# Mutating a nanobody against an archaeal ferrous ion uptake subunit

The target was a subunit of a ferrous ion uptake system from Archaea.

Target sequence: MGGAVKTLLEVPEGRTVRVVDVAAGKGAAAMLYELGIRPGARVEVVKSGPGPVIVRVGGAKYSLGRGLAAKVIVEEEQG

Starting nanobody, numbered sequentially along the chain: QVQLQESGGGLVMTGGSLRLSCAVSGRTSSVKTVAWFRQAPGKEREFVSGMALDFEIGYSADSVKDRFTISRDKTKNTVYLQMNSLKPEDTAVYYCAALERDLSRLPYRVSDFDYWGQGTQVTVSS

However believable they look, all the structures and binding effects described here were computed, not measured.

## CDR2 and the neighboring CDR3

The first design changed the nanobody's phenylalanine 55 to asparagine, and it scored below the starting sequence. In CDR2, Phe55 had rested against the target's Gly27 and the helical residues Ala28 and Met31. The asparagine version could not be placed reliably on the target, so its contacts were unknown. A small polar amide was probably a poor substitute for a ring on such a nonpolar patch.

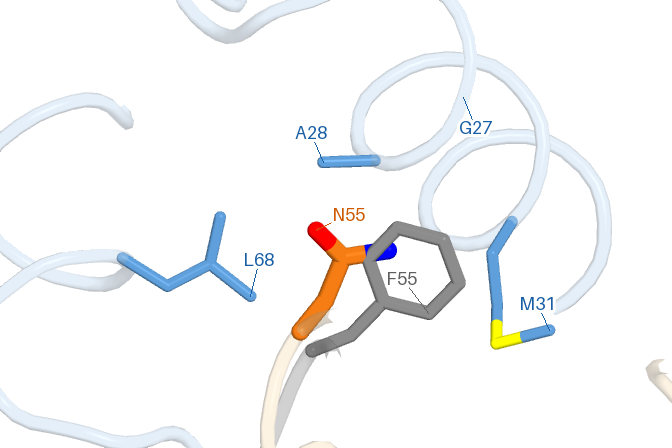
Phenylalanine 55 to asparagine near Gly27, Ala28, Met31 and Leu68, with the old side chain in gray, the new one in orange and target residues in blue. Only one of the repeated predictions is pictured each time, with dashes for its possible hydrogen bonds; the text counts only contacts that most of the models share.

Changing phenylalanine 55 to tyrosine had a neutral predicted effect. Tyr55 covered the same three target residues, Gly27, Ala28 and Met31. The ring apparently did the work in both cases, with no evident gain from the added hydroxyl. The starting sequence remained the working design.

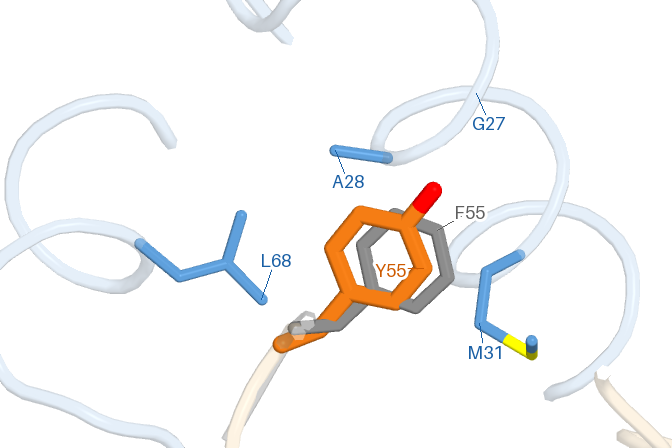
Phenylalanine 55 to tyrosine, shown with the target's Gly27, Ala28, Met31 and Leu68.

One step along CDR2, glutamate 56 to leucine scored about level with the working design and was not kept. Glu56 had formed a backbone-to-backbone hydrogen bond with Gly65, in a target loop. Leu56 preserved that bond and also leaned against Gly65. Since the bond involved only main-chain atoms, it could plausibly survive the swap, and the extra contact seemed to add little.

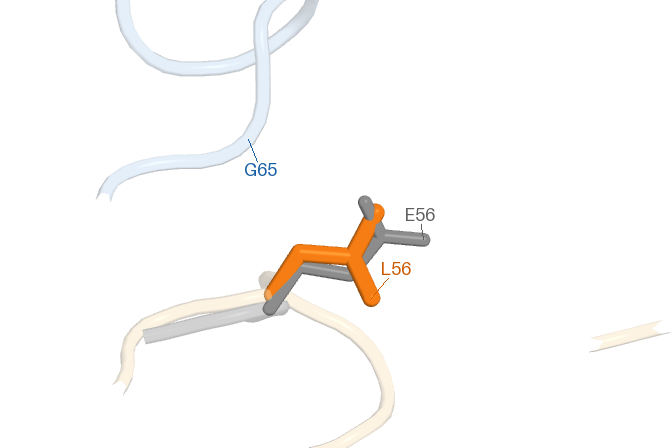
Glutamate 56 to leucine beside the target's Gly65.

In CDR3, serine 104 to isoleucine was predicted to leave the stability of the complex about unchanged. Ser104 had lain against Glu34 on the target helix. With isoleucine, the model gave no dependable binding geometry, leaving it unclear whether the larger hydrocarbon side chain found a partner. Serine stayed.

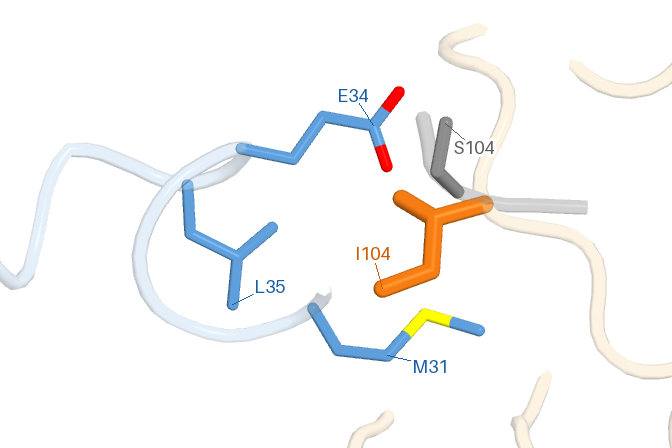
Serine 104 to isoleucine, with the target's Met31, Glu34 and Leu35.

Back in CDR2, isoleucine 57 to phenylalanine was expected to give a weaker binder. Ile57 had nestled among four hydrophobic target residues: Met31, Leu32, Leu64 and Leu68. The position of the mutant on the target was uncertain. Phenylalanine is hydrophobic too, so the likelier problem was shape, with a broad, rigid ring fitting poorly where a compact branched chain had sat.

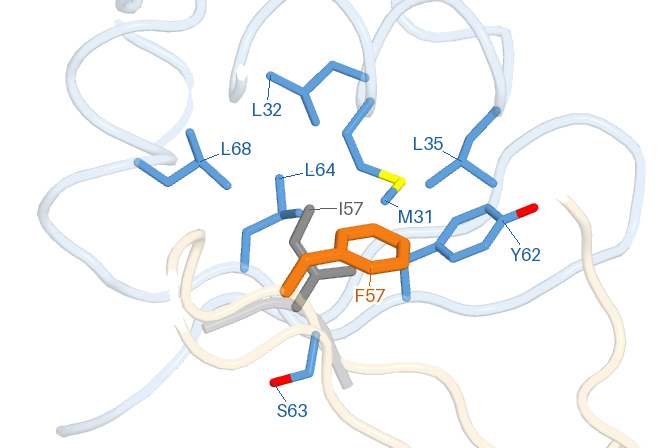
Isoleucine 57 to phenylalanine among the target's Met31, Leu32, Leu35, Tyr62, Ser63, Leu64 and Leu68.

Serine 104 to leucine scored much the same as the working design and was set aside. As with isoleucine, no trustworthy arrangement emerged to compare with the serine's contact at the target's Glu34. Neither mutation suggested a benefit from putting more hydrocarbon next to that acidic residue.

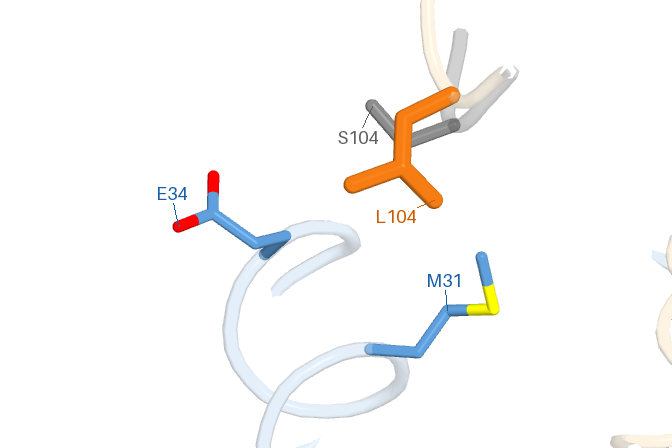
Serine 104 to leucine near the target's Met31 and Glu34.

For glycine 58 to threonine, the predicted effect was negative. Gly58, in CDR2, had hydrogen bonded through its backbone to the backbone of Ser63 in a target strand. The threonine design had no well-defined placement, so the fate of that bond was unknown. Glycine allows close approach and unusual backbone angles, and threonine might have interfered with either.

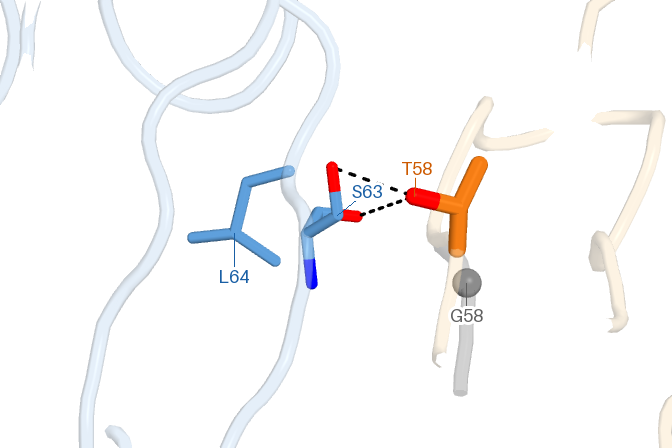
Glycine 58 to threonine next to the target's Ser63 and Leu64.

## Around the target helix and out along CDR3

The mutation of alanine 52 to leucine was predicted to stabilize the complex. The nanobody's Ala52, in CDR2, had made no consistent contact with the target, whereas Leu52 reached Met31 on the helix. The longer side chain probably supplied hydrophobic packing that a lone methyl group was too short to offer. This became the working design.

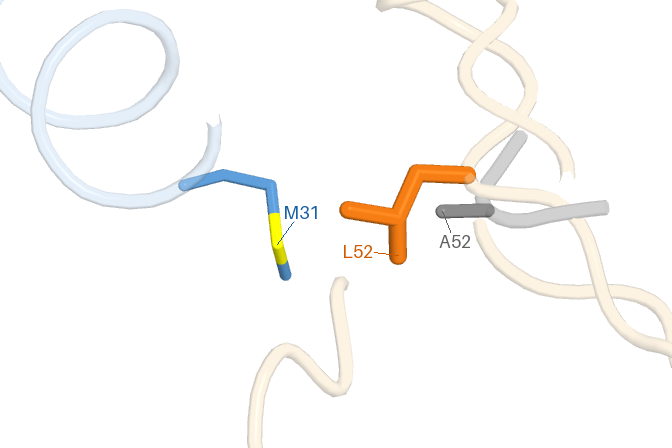
Alanine 52 to leucine, shown with the target's Met31.

With Leu52 in place, tyrosine 108 to threonine scored far above the working design. Neither the old nor the new residue at this CDR3 position touched the target consistently, so direct contacts did not explain the gain. Elsewhere, the nanobody's framework residue Asp66 regained a salt bridge to the target's Lys61, present at the start but not steady in the Leu52 design. Removing the large ring may have let CDR3 or the whole nanobody settle differently. Thr108 was carried forward along with Leu52.

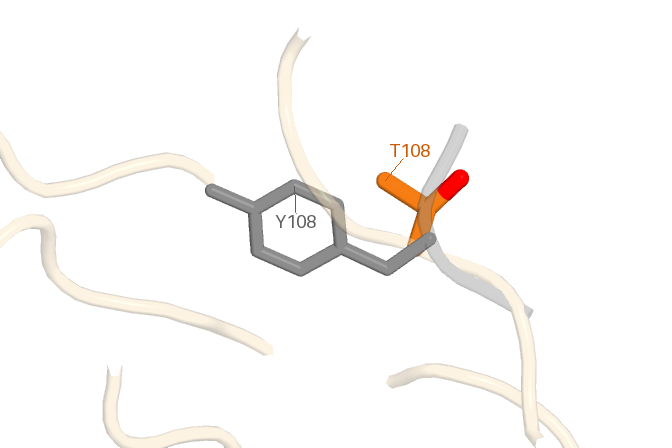
Tyrosine 108 to threonine, with the previous binder overlaid on the new pose and no target residue near enough to be drawn.

The next design took phenylalanine 55 to leucine and was expected to be a stronger binder. Leu55 kept the contacts with the target's Ala28 and Met31 but gave up the one with Gly27. Read alongside the asparagine and tyrosine results, this suggested that the site needed nonpolar bulk but not a ring. Leucine may simply have fitted the helix better, at least in this background. The working design now carried Leu52, Leu55 and Thr108.

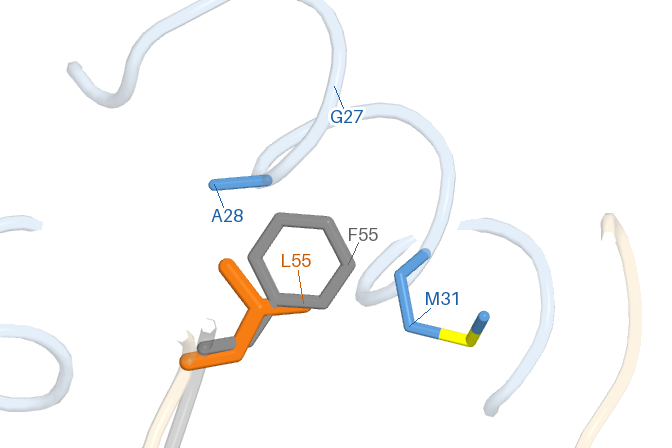
Phenylalanine 55 to leucine beside the target's Gly27, Ala28 and Met31.

## The target strand and the adjoining helix face

Glycine 58 to arginine was predicted to destabilize the complex greatly. Arg58 retained the backbone hydrogen bond to the target's Ser63 and added packing against the same residue, while the nanobody's Leu106 in CDR3 picked up a contact with the target's Tyr62. Those additions did not account for the loss. Strain in the backbone, or the cost of accommodating a long charged side chain, may have outweighed them.

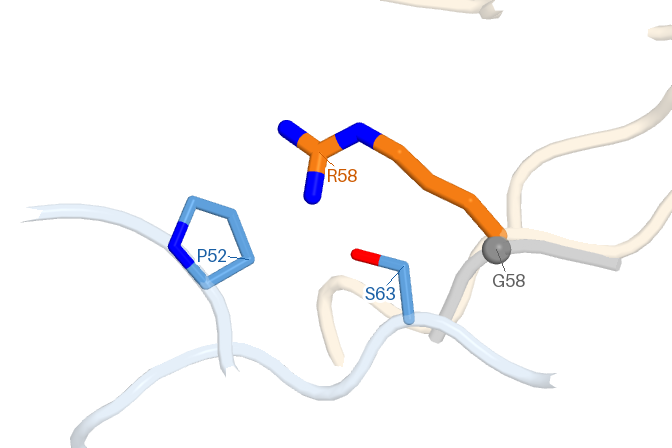
Glycine 58 to arginine, with the target's Pro52 and Ser63.

Glycine 58 to asparagine also scored below the working design, though by less than arginine had. Asn58 likewise held the backbone bond and lay against the target's Ser63, and this time the nanobody's Leu106 gained a contact with the target's Met31. A shorter, uncharged side chain still carried a cost, which pointed to something in glycine itself, perhaps its flexibility.

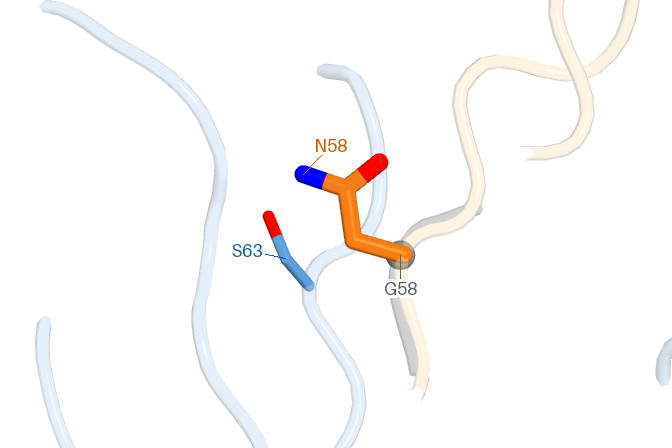
Glycine 58 to asparagine against the target's Ser63.

When isoleucine 57 was changed to histidine, the predicted effect was strongly negative. In the working design, Ile57 sat among the target's Leu35, Leu64 and Leu68, a somewhat different set of neighbors from those at the start. The histidine mutant could not be positioned with confidence. Its polar ring would presumably have suited a pocket of leucines in neither shape nor chemistry.

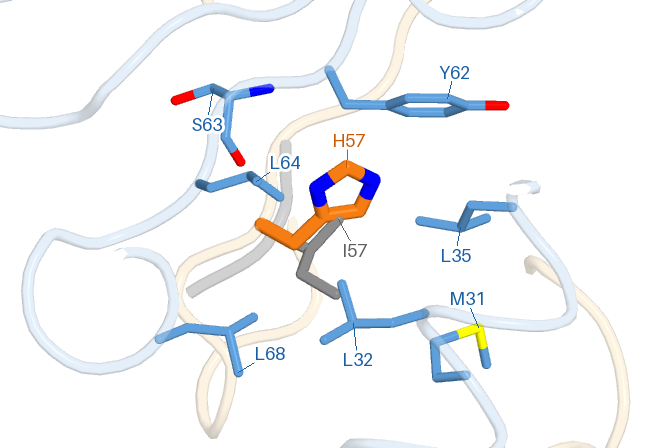
Isoleucine 57 to histidine, overlaid on the earlier design's pose, with the target's Met31, Leu32, Leu35, Tyr62, Ser63, Leu64 and Leu68.

A much weaker binder was expected from glycine 58 to proline. The model did not settle on a reliable complex, so the bond between Gly58 and the target's Ser63 had no counterpart to inspect. Proline lacks a backbone NH and tightly restricts the main chain, and either feature could have upset pairing with a strand.

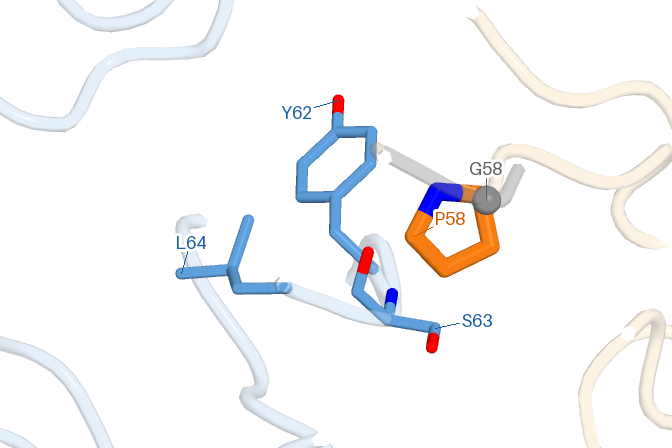
Glycine 58 to proline, overlaid on the earlier design's pose, near the target's Tyr62, Ser63 and Leu64.

Serine 104 to arginine scored roughly even with the working design and was not adopted. By this stage Ser104 only grazed the target's Met31 and Glu34, and Arg104 just brushed Met31. A positive charge might in principle have paired with Glu34, but no salt bridge appeared. All three substitutions here were consistent with a peripheral position that contributed little.

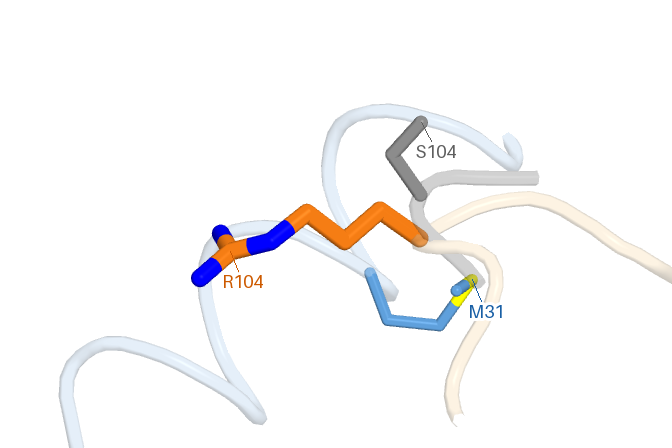
Serine 104 to arginine near the target's Met31.

Replacing glycine 58 with tyrosine was predicted to destabilize the complex. Tyr58 maintained the backbone bond to Ser63 and packed against both Ser63 and Pro52 of the target, while the nanobody's Leu106 again reached the target's Met31. Once more, added contacts came with a poorer result. Bulky tyrosine cost less than arginine or proline, so size alone was not the explanation, and the loss of glycine's backbone freedom remained a plausible common factor.

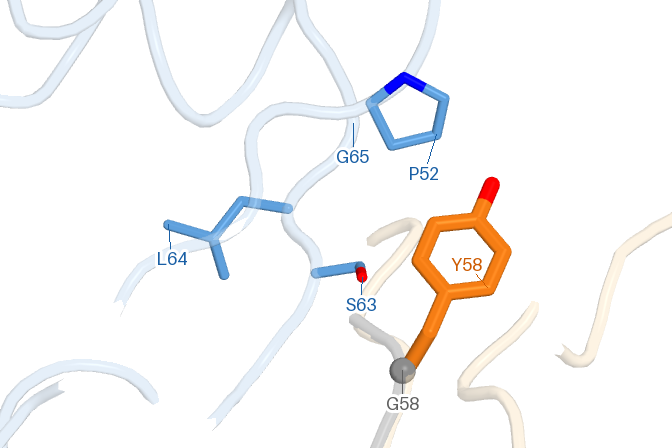
Glycine 58 to tyrosine, with the target's Pro52, Ser63, Leu64 and Gly65.

Isoleucine 57 to phenylalanine, now made alongside Leu52, Leu55 and Thr108, scored far below the working design. Ile57 had packed against the target's Leu35, Leu64 and Leu68, whereas the phenylalanine version again lacked a dependable placement. With losses in both backgrounds, and another for histidine, the pocket seemed poorly suited to a flat ring.

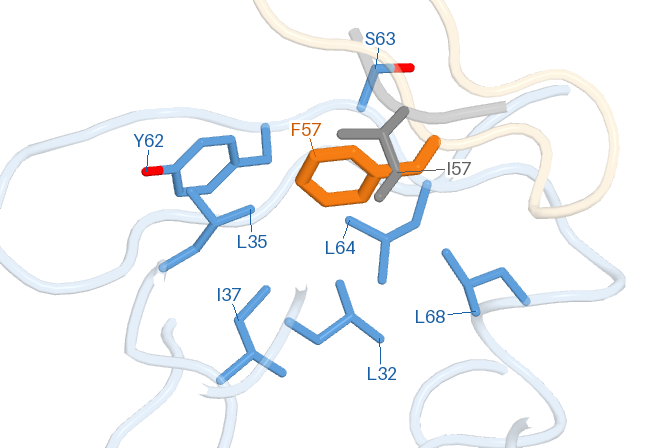
Isoleucine 57 to phenylalanine among the target's Leu32, Leu35, Ile37, Tyr62, Ser63, Leu64 and Leu68.

## The interface as a whole

The best design combined alanine 52 to leucine, phenylalanine 55 to leucine and tyrosine 108 to threonine. It scored far above the starting nanobody, and its interface was modelled with confidence.

Final sequence: QVQLQESGGGLVMTGGSLRLSCAVSGRTSSVKTVAWFRQAPGKEREFVSGMLLDLEIGYSADSVKDRFTISRDKTKNTVYLQMNSLKPEDTAVYYCAALERDLSRLPTRVSDFDYWGQGTQVTVSS

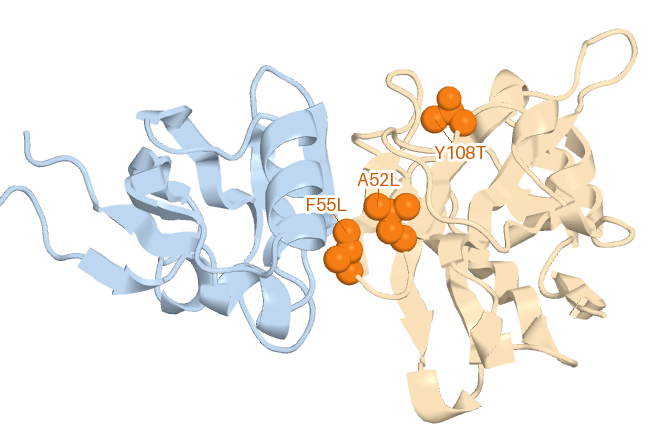
The final complex, with the target in pale blue, the nanobody in pale orange and the side chains that differ from the start as orange spheres.

The predictions favored a binder that covered the target's hydrophobic helix face with branched aliphatic side chains while pairing its backbone with the neighboring strand. CDR2 did most of this. The nanobody's Leu52 met the target's Met31, Leu55 covered Ala28 and Met31, and Ile57 sat among Leu35, Leu64 and Leu68. Its Glu56 and Gly58 made backbone hydrogen bonds to the target's Gly65 and Ser63, respectively. Position 56 tolerated leucine, but at 58 glycine scored above every replacement tried.

Around that core, the nanobody's Tyr59 packed against the target's Tyr62, and Leu106 against Leu35. From the framework, Lys65 hydrogen bonded to the backbone of the target's Gly59, and Asp66 formed the salt bridge with Lys61. None of these four binder residues was mutated, so their individual importance went untested. At position 108, the predictions strongly preferred threonine to tyrosine despite the lack of steady target contact, while changes at 104 made little difference.

The choices to avoid, according to the predictions, were a small polar residue such as asparagine at binder position 55, a ring at 57, and a side chain at 58, even one that added contacts with the target.